Q: What are the two sequences?

A: The target is a NUDIX hydrolase from Planctomycetota: MPDLWANTRVIGLIQRFDNAYLVCRAAGDPTVPWTFPTGETAPGESCEAAMRRCGESLLGMRLEIDVGQPPIAAVLEGRPMTLRYFFCGVLGERPPQPPRVEHRWVRKDELLTLPVDPLHADVIRWLAQQPL

The starting binder is a nanobody, numbered sequentially rather than by an antibody scheme: EVQLQESGGGLVQAGGSLRLSCAASGRTSSIFREGWFRQAPGKEREFVAEISVRDGSAYYADSVKGRFTISRDNAKNTVYLQMNSLKPEDTAVYYCAARLRGQGFRRYWGQGTQVTVSS

Predicted complex (target, then binder):
């Protein structure tokens, strides 16, 4: 039995100064809930590198990682995983590549009423409780 | 903690220009991002522009894009807002804001400087 599971799902809390957060979903299906930008670490890849790669590949955005949150144990689709949320800002206005997902900026109070992936319910409640 | 002091506000005729400055003091080496907001009477405070301290990447509200430029002098810990082609609707109190690395959502605000654009 393997005694180590190294895969980490990194999740971007990408913020603007006006307290908006970037949410995304697969283009062309309005029934899909919104989610935060996310990806999995590759073997030997740090979480910060995975988060930057995720921003570039999904959104066409270069991300500046501010701070990573403590890891959270989870089970996704029957697989044990580690989740890590990162507060991020955007570097550069727009990269030359188009985004691969639909995205929008939503204010943190709207996050409570938007249909968002239930995985993020706790973090959304926590964001709504923070000042400003 | 960091303290922010705006300057450069005033009265200007439509079509004119102003340059706002925001000098930072205190824990300035921790500054991660800086920006400008404005608030007109009876309106909510709105985002104007922000800049990354690391590489100078800048973002603008659509209403000011092409007319306003944010820049930063890292040696002086000072951020600027060059405002060209000013319109009466640019009339507002302009606030400087900063975020420090590792402090998440906390923003430090200046006290504001009045900009009035007469027609």
């Amino acid at each position: 039995m393997p005694d180590l599971w190294a895969n980490t799902r990194v999740i971007g809390l990408i913020q603007r100064f006006d307290n908006a957060y970037l949410v995304c979903r697969a283009a062309g299906d309005p029934t899909v809930p919104w989610t935060f930008p996310t990806g999995e670490t590759a073997p030997g890849e740090s979480c910060e590198a995975a988060m930057r790669r995720c921003g570039e590949s999904l959104l066409g955005m270069r991300l500046e990682i501010d701070v990573g949150q403590p890891p959270i144990a989870a089970v996704l689709e029957g697989r044990p995983m580690t989740l890590r949320y990162f507060f991020c800002g955007v570097l550069g206005e727009r990269p030359p590549q188009p985004p691969r997902v639909e995205h929008r900026w939503v204010r943190k109070d709207e996050l409570l009423t938007l249909p968002v992936d239930p995985l993020h319910a706790d973090v959304i409640r926590w964001l709504a409780q923070q000042p400003l | 903690e960091v303290q922010l002091q705006e300057s450069g506000g005033g009265l200007v005729q439509a079509g004119g220009s102003l340059r706002l400055s925001c000098a930072a003091s205190g824990r300035t080496s921790s500054i991660f991002r800086e920006g400008w907001f404005r608030q007109a009477p009876g309106k909510e405070r709105e985002f104007v522009a922000e800049i990354s301290v690391r590489d100078g990447s800048a973002y603008y509200a659509d209403s000011v894009k092409g007319r306003f430029t944010i820049s930063r002098d890292n040696a002086k810990n000072t951020v600027y807002l060059q405002m060209n082609s000013l319109k009466p609707e640019d009339t507002a109190v302009y606030y400087c804001a900063a975020r420090l690395r590792g402090q998440g959502f906390r923003r430090y605000w200046g006290q504001g400087t009045q900009v009035t654009v007469s027609s």

Q: Where does it sit?

A: On target strands and loops around Phe17, Glu64 to Asp66, and Val90 to Glu93. All structures and binding effects here are computed, and none has been checked by experiment.

Q: The first candidate is S52N/G102F. Ser52 in CDR2 hydrogen-bonds to target Glu64, and the backbone of Gly102 in CDR3 to target Asp66. What happens?

A: Predicted binding is reduced, and no reliable pose emerges. Either larger residue might crowd a close contact.

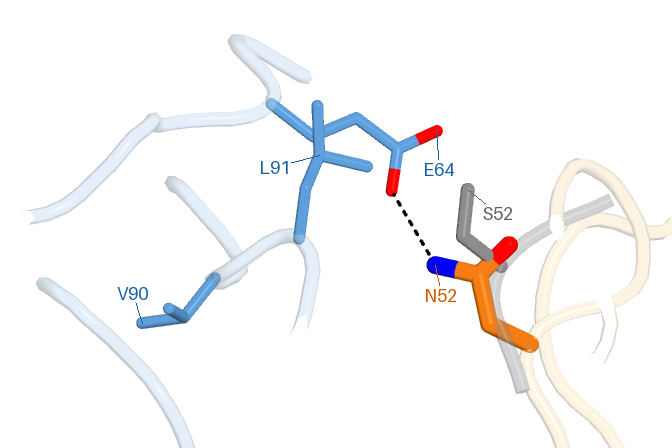
S52N near target Glu64, Val90 and Leu91, with the old side chain gray, the new one orange and target residues blue. These views use one predicted model apiece and draw its polar contacts as dashes; only those that persist from model to model count as bonds in the text.

Q: S52R/L100K changes that serine again, plus CDR3's Leu100, which has no steady contact. How does it fare?

A: It is a poorer predicted binder, with an uncertain placement. Arginine could pair with target Glu64 but may not fit, though the lysine could also be responsible.

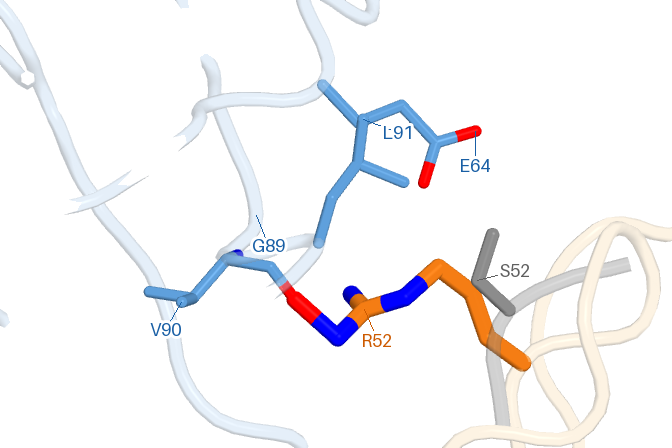
S52R near target Glu64, Gly89, Val90 and Leu91.

Q: What about A97F, where the CDR3 alanine lies against target Phe17?

A: Predicted binding is reduced, without a dependable pose. Several binder residues already surround Phe17, so another ring probably lacks room.

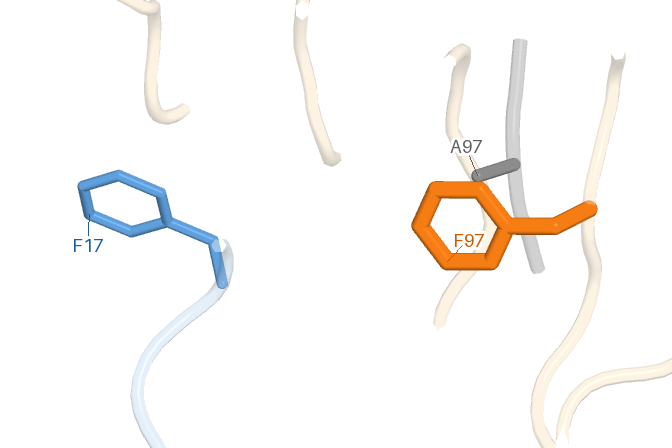
A97F beside target Phe17.

Q: Ser57 in CDR2 touches target Leu91 and hydrogen-bonds to the Gly92 backbone. What does S57R do?

A: It gives a poorer predicted binder that cannot be placed with confidence. A long, positive side chain may suit this spot badly, with target Arg62 nearby.

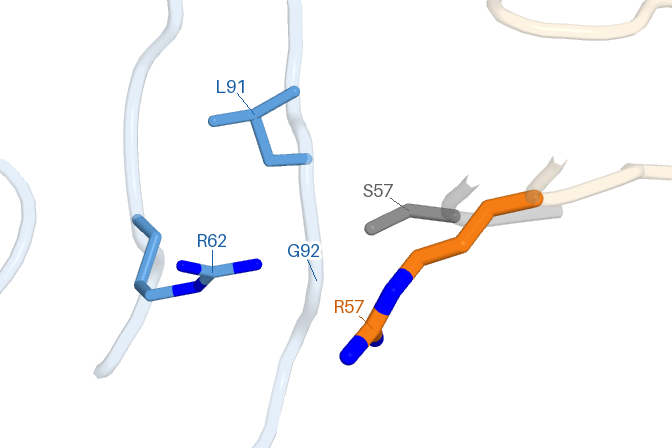
S57R near target Arg62, Leu91 and Gly92.

Q: And F32V/A58W? Phe32 in CDR1 rests on target Glu64 and Asp66, while Ala58 in CDR2 grazes target Glu93.

A: Predicted binding is reduced, and the pose is unresolved. Losing the ring or adding tryptophan's bulk could each explain it.

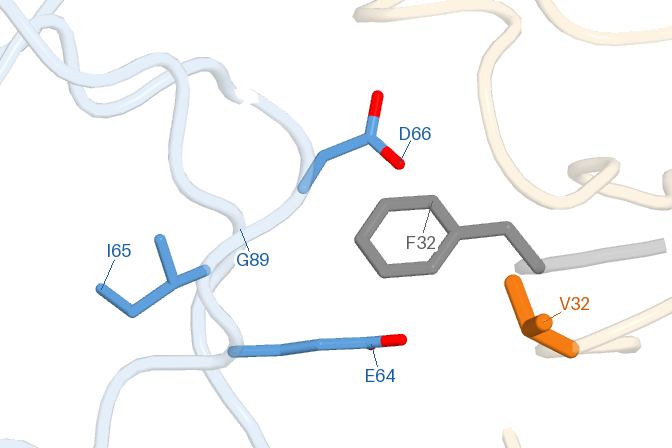
F32V near target Glu64, Ile65, Asp66 and Gly89.

Q: How does F32Y compare, at that same contact with target Glu64 and Asp66?

A: Predicted binding is essentially unchanged. Tyrosine keeps the packing and adds a hydrogen bond to Asp66, perhaps merely replacing one with water. The working design is still the starting sequence.

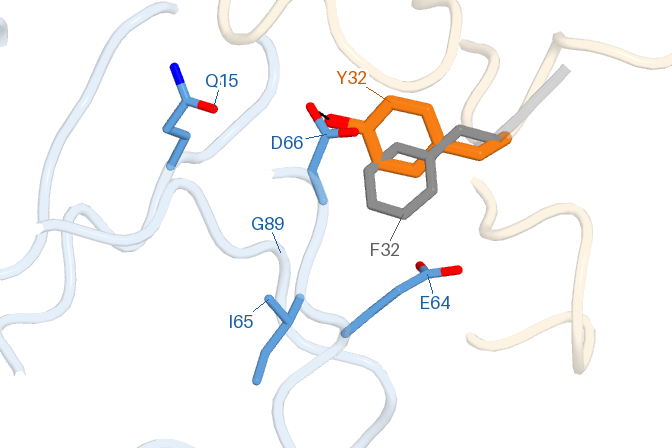
F32Y near target Glu64, Ile65 and Asp66.

Q: R99K/F105Y alters CDR3. Arg99 touches target Phe17 and hydrogen-bonds to the Arg16 backbone. Phe105 sits against target Tyr21, Phe87, Trp126, Leu127 and Gln130. The result?

A: Predicted binding is improved, and this becomes the working design. Lys99 stays on Phe17 and hydrogen-bonds to target Gln15. Tyr105 retains only Trp126 and Gln130, hydrogen-bonding to the latter. The new polar contacts may help, but neither substitution can be credited alone.

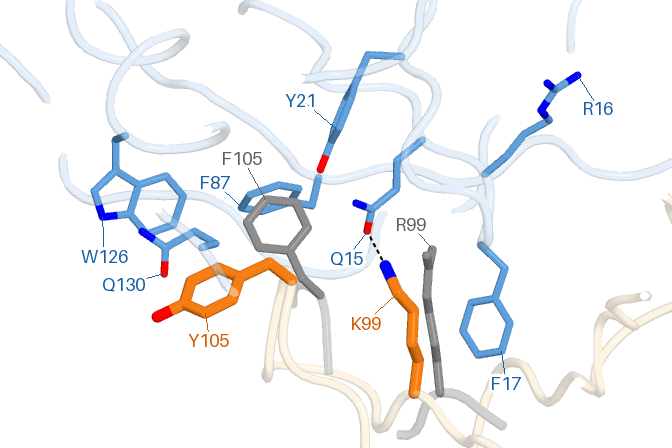
R99K/F105Y near target Gln15, Phe17, Trp126 and Gln130.

Q: In E34I/D55V, CDR1's Glu34 only brushes target Phe17, while CDR2's Asp55 touches target Leu91 and hydrogen-bonds to the Gly92 backbone. What follows?

A: This is a poorer predicted binder. Ile34 gains no contact, and Val55 keeps Leu91 but loses the hydrogen bond, a plausible cost.

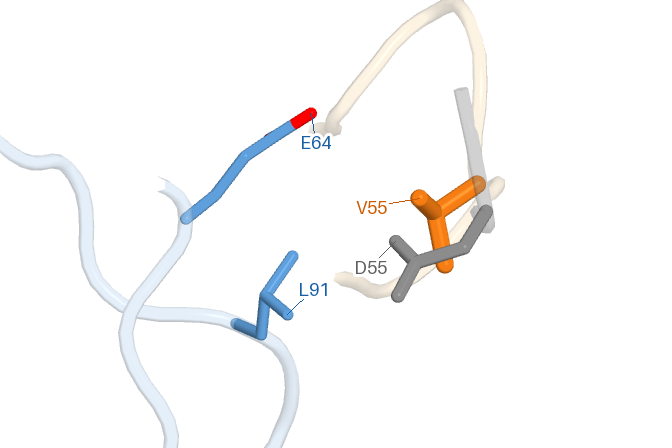
D55V near target Glu64 and Leu91, with the old binder laid onto the new pose.

Q: What of R33I/G104H? Arg33 in CDR1 lies on target Phe17 and hydrogen-bonds to the Val90 backbone. The backbone of CDR3's Gly104 bonds to target Asp66.

A: Predicted binding is sharply reduced, with no trustworthy pose. Isoleucine cannot make arginine's side-chain hydrogen bond, and histidine may crowd the loop. Either could be the cause.

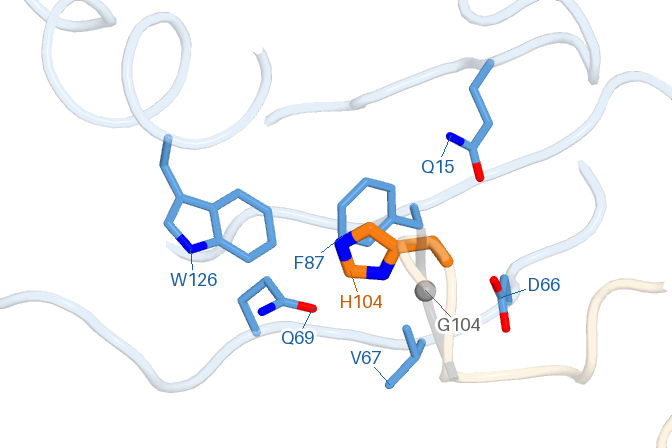
G104H near target Gln15, Asp66 and Phe87, with the variant laid onto the earlier design's pose.

Q: Arg106 in CDR3 has no lasting contact with the target. What comes of R106I?

A: A much better predicted binder, and the new working design. Ile106 packs against target Phe17 and forms a backbone-to-backbone hydrogen bond with target Leu132. A branched hydrophobic residue likely suits both that nonpolar surface and a strand-like backbone. Elsewhere, binder Phe32 gains target Ile65, while binder Ala97 and Arg107 give up contacts with Phe17.

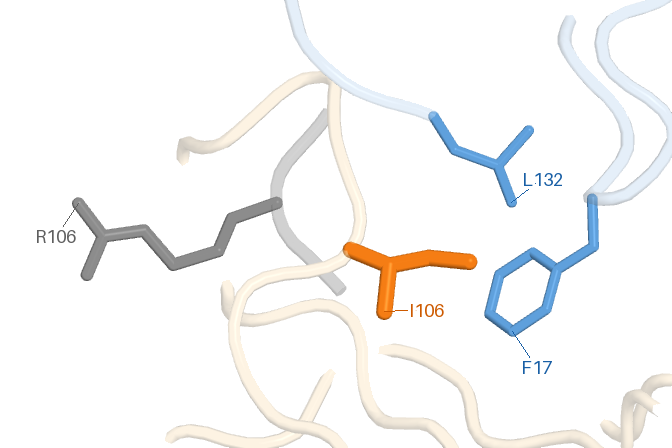
R106I beside target Phe17 and Leu132.

Q: Lys99 now touches target Gln15 and Phe17 and forms a salt bridge with Asp66. How does K99L do?

A: Predicted binding is greatly reduced. Leucine keeps only Phe17, and binder Arg33 loses its bond to target Val90. This partly polar spot seems to need a long side chain with a charged tip.

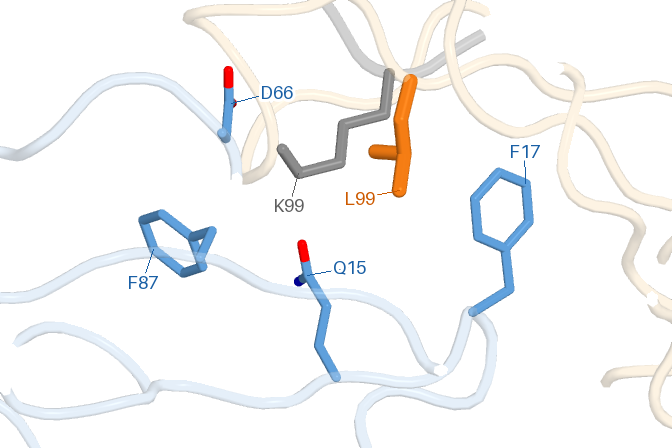
K99L near target Gln15, Phe17, Asp66 and Phe87.

Q: And Q103R, where the CDR3 glutamine just skims target Gln15, Asp66 and Phe87?

A: Predicted binding is about the same. Arginine is equally peripheral. Binder Lys99 loses its salt bridge to Asp66, so that bridge appears dispensable.

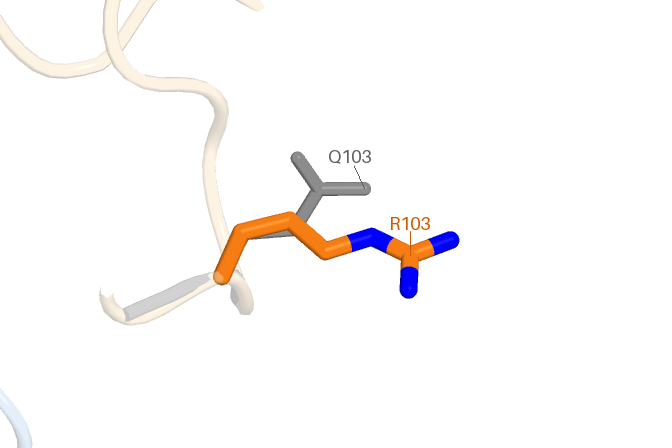
Q103R, with no target residue close enough to draw.

Q: L100V/Q103R repeats that substitution and shortens Leu100, now in faint contact with target Asp66. What happens?

A: Predicted binding is effectively unchanged, so neither is kept. Both residues stay at the margin, which probably explains the tolerance, and the Lys99 bridge is again absent.

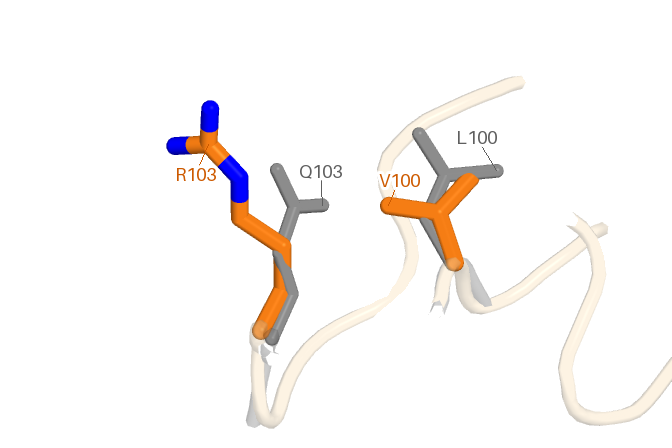
L100V/Q103R, with no target residue close enough to draw.

Q: Consider Y59N/G102R. Tyr59 in CDR2 now packs against and hydrogen-bonds to target Arg16. Gly102 bonds through its backbone to target Asp66 and Gln69.

A: This is a far poorer predicted binder. Asn59 loses Arg16, and Arg102 keeps only the Asp66 bond. Binder Gly104 also loses a backbone bond to target Gln15. The missing ring, a distorted CDR3 or both may be responsible.

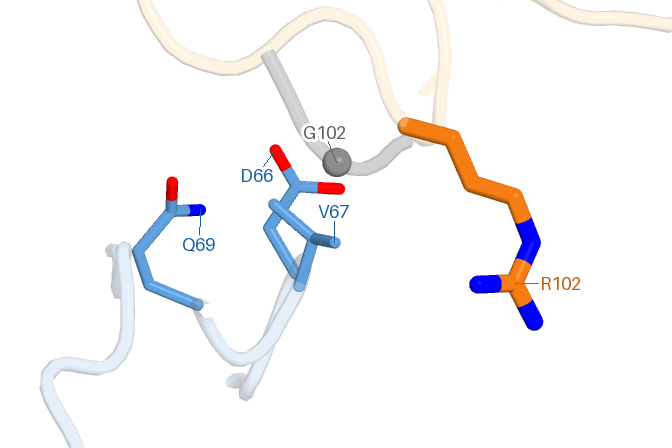
G102R near target Asp66, Val67 and Gln69.

Q: What about V53G/L100V? Val53 in CDR2 makes no steady contact, and Leu100 hardly reaches target Asp66.

A: Predicted binding is improved, and both substitutions join the working design. Neither gains a contact, so the cause is unclear. Binder Asp55 gains a bond to the target Gly92 backbone, while the Lys99 bridge disappears. Glycine may let CDR2 settle, but it is never tried alone.

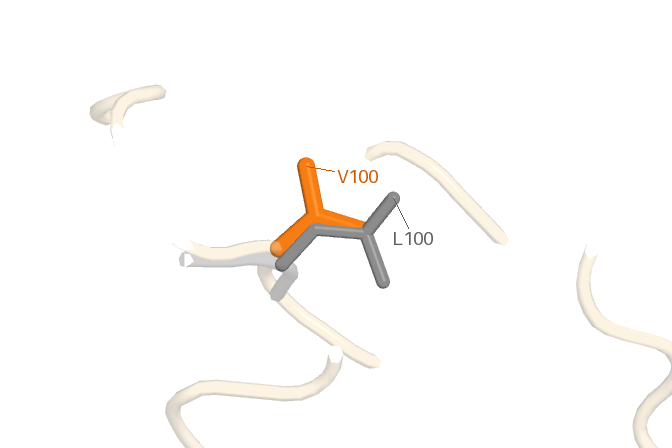
L100V, with no target residue close enough to draw.

Q: Phe32 now covers target Glu64, Ile65 and Asp66. What does F32L do?

A: Predicted binding is markedly reduced. Leucine reaches only Asp66, and binder Ser52 loses its bond to Glu64. Since tyrosine is tolerated, a flat aromatic ring seems to matter more than hydrophobicity alone.

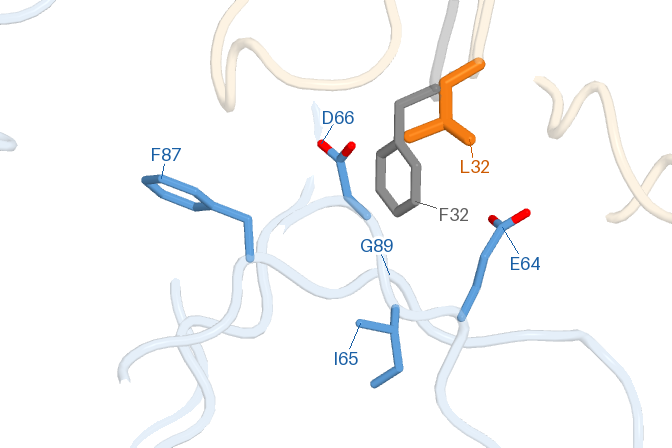
F32L near target Glu64, Ile65 and Asp66.

Q: And E34D/S57D? Glu34 lightly touches target Phe17, while Ser57 contacts target Leu91 and bonds to the Gly92 backbone.

A: It is a much poorer predicted binder. Asp34 remains marginal. Asp57 keeps serine's contacts, and both it and binder Asp55 form salt bridges with target Arg62. However, Asp55 loses target Leu91 and Gly92, and binder Arg54 loses Leu91. The bridges may pull CDR2 out of position, though E34D could also contribute.

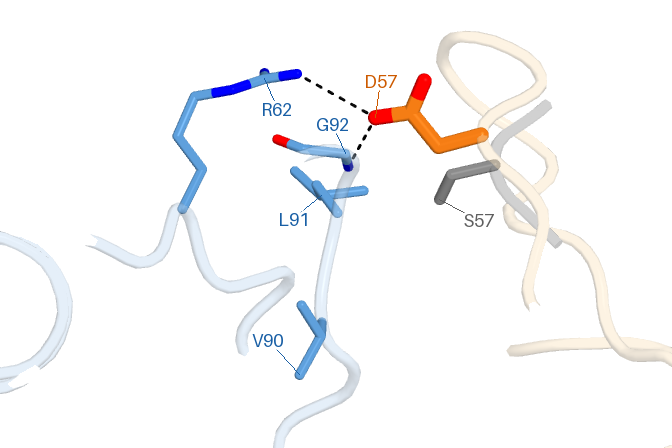
S57D near target Arg62, Val90, Leu91 and Gly92.

Q: Which design comes out best?

A: The one carrying V53G/R99K/L100V/F105Y/R106I, a far better predicted binder than the start, with a confidently modeled interface: EVQLQESGGGLVQAGGSLRLSCAASGRTSSIFREGWFRQAPGKEREFVAEISGRDGSAYYADSVKGRFTISRDNAKNTVYLQMNSLKPEDTAVYYCAAKVRGQGYIRYWGQGTQVTVSS

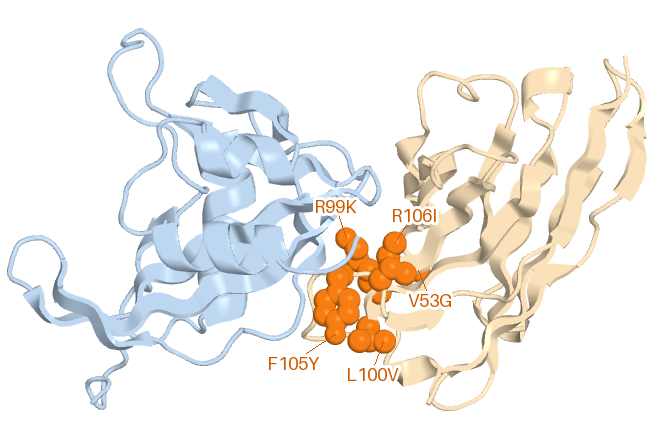
The final complex, with the target pale blue, the binder pale orange and side chains that differ from the start as orange spheres.

Q: What does this target want from a binder?

A: The predictions favor enclosing target Phe17 with binder Arg33, Phe37, Phe47, Glu50, Lys99 and Ile106. The clearest single gain is a hydrophobic residue at 106, which also reaches target Leu132. They favor an aromatic ring at binder position 32, over target Glu64 to Asp66, and lysine rather than leucine at 99.

Less certainly, since the evidence comes largely from paired substitutions, they favor keeping binder Ser52, Asp55 and Ser57 for hydrogen bonds, Tyr59 against target Arg16, and glycines at 102 and 104. Binder positions 100 and 103 appear more tolerant.

They disfavor bulk at binder positions 97 and 57, and new salt bridges that come at the expense of close packing and backbone hydrogen bonds.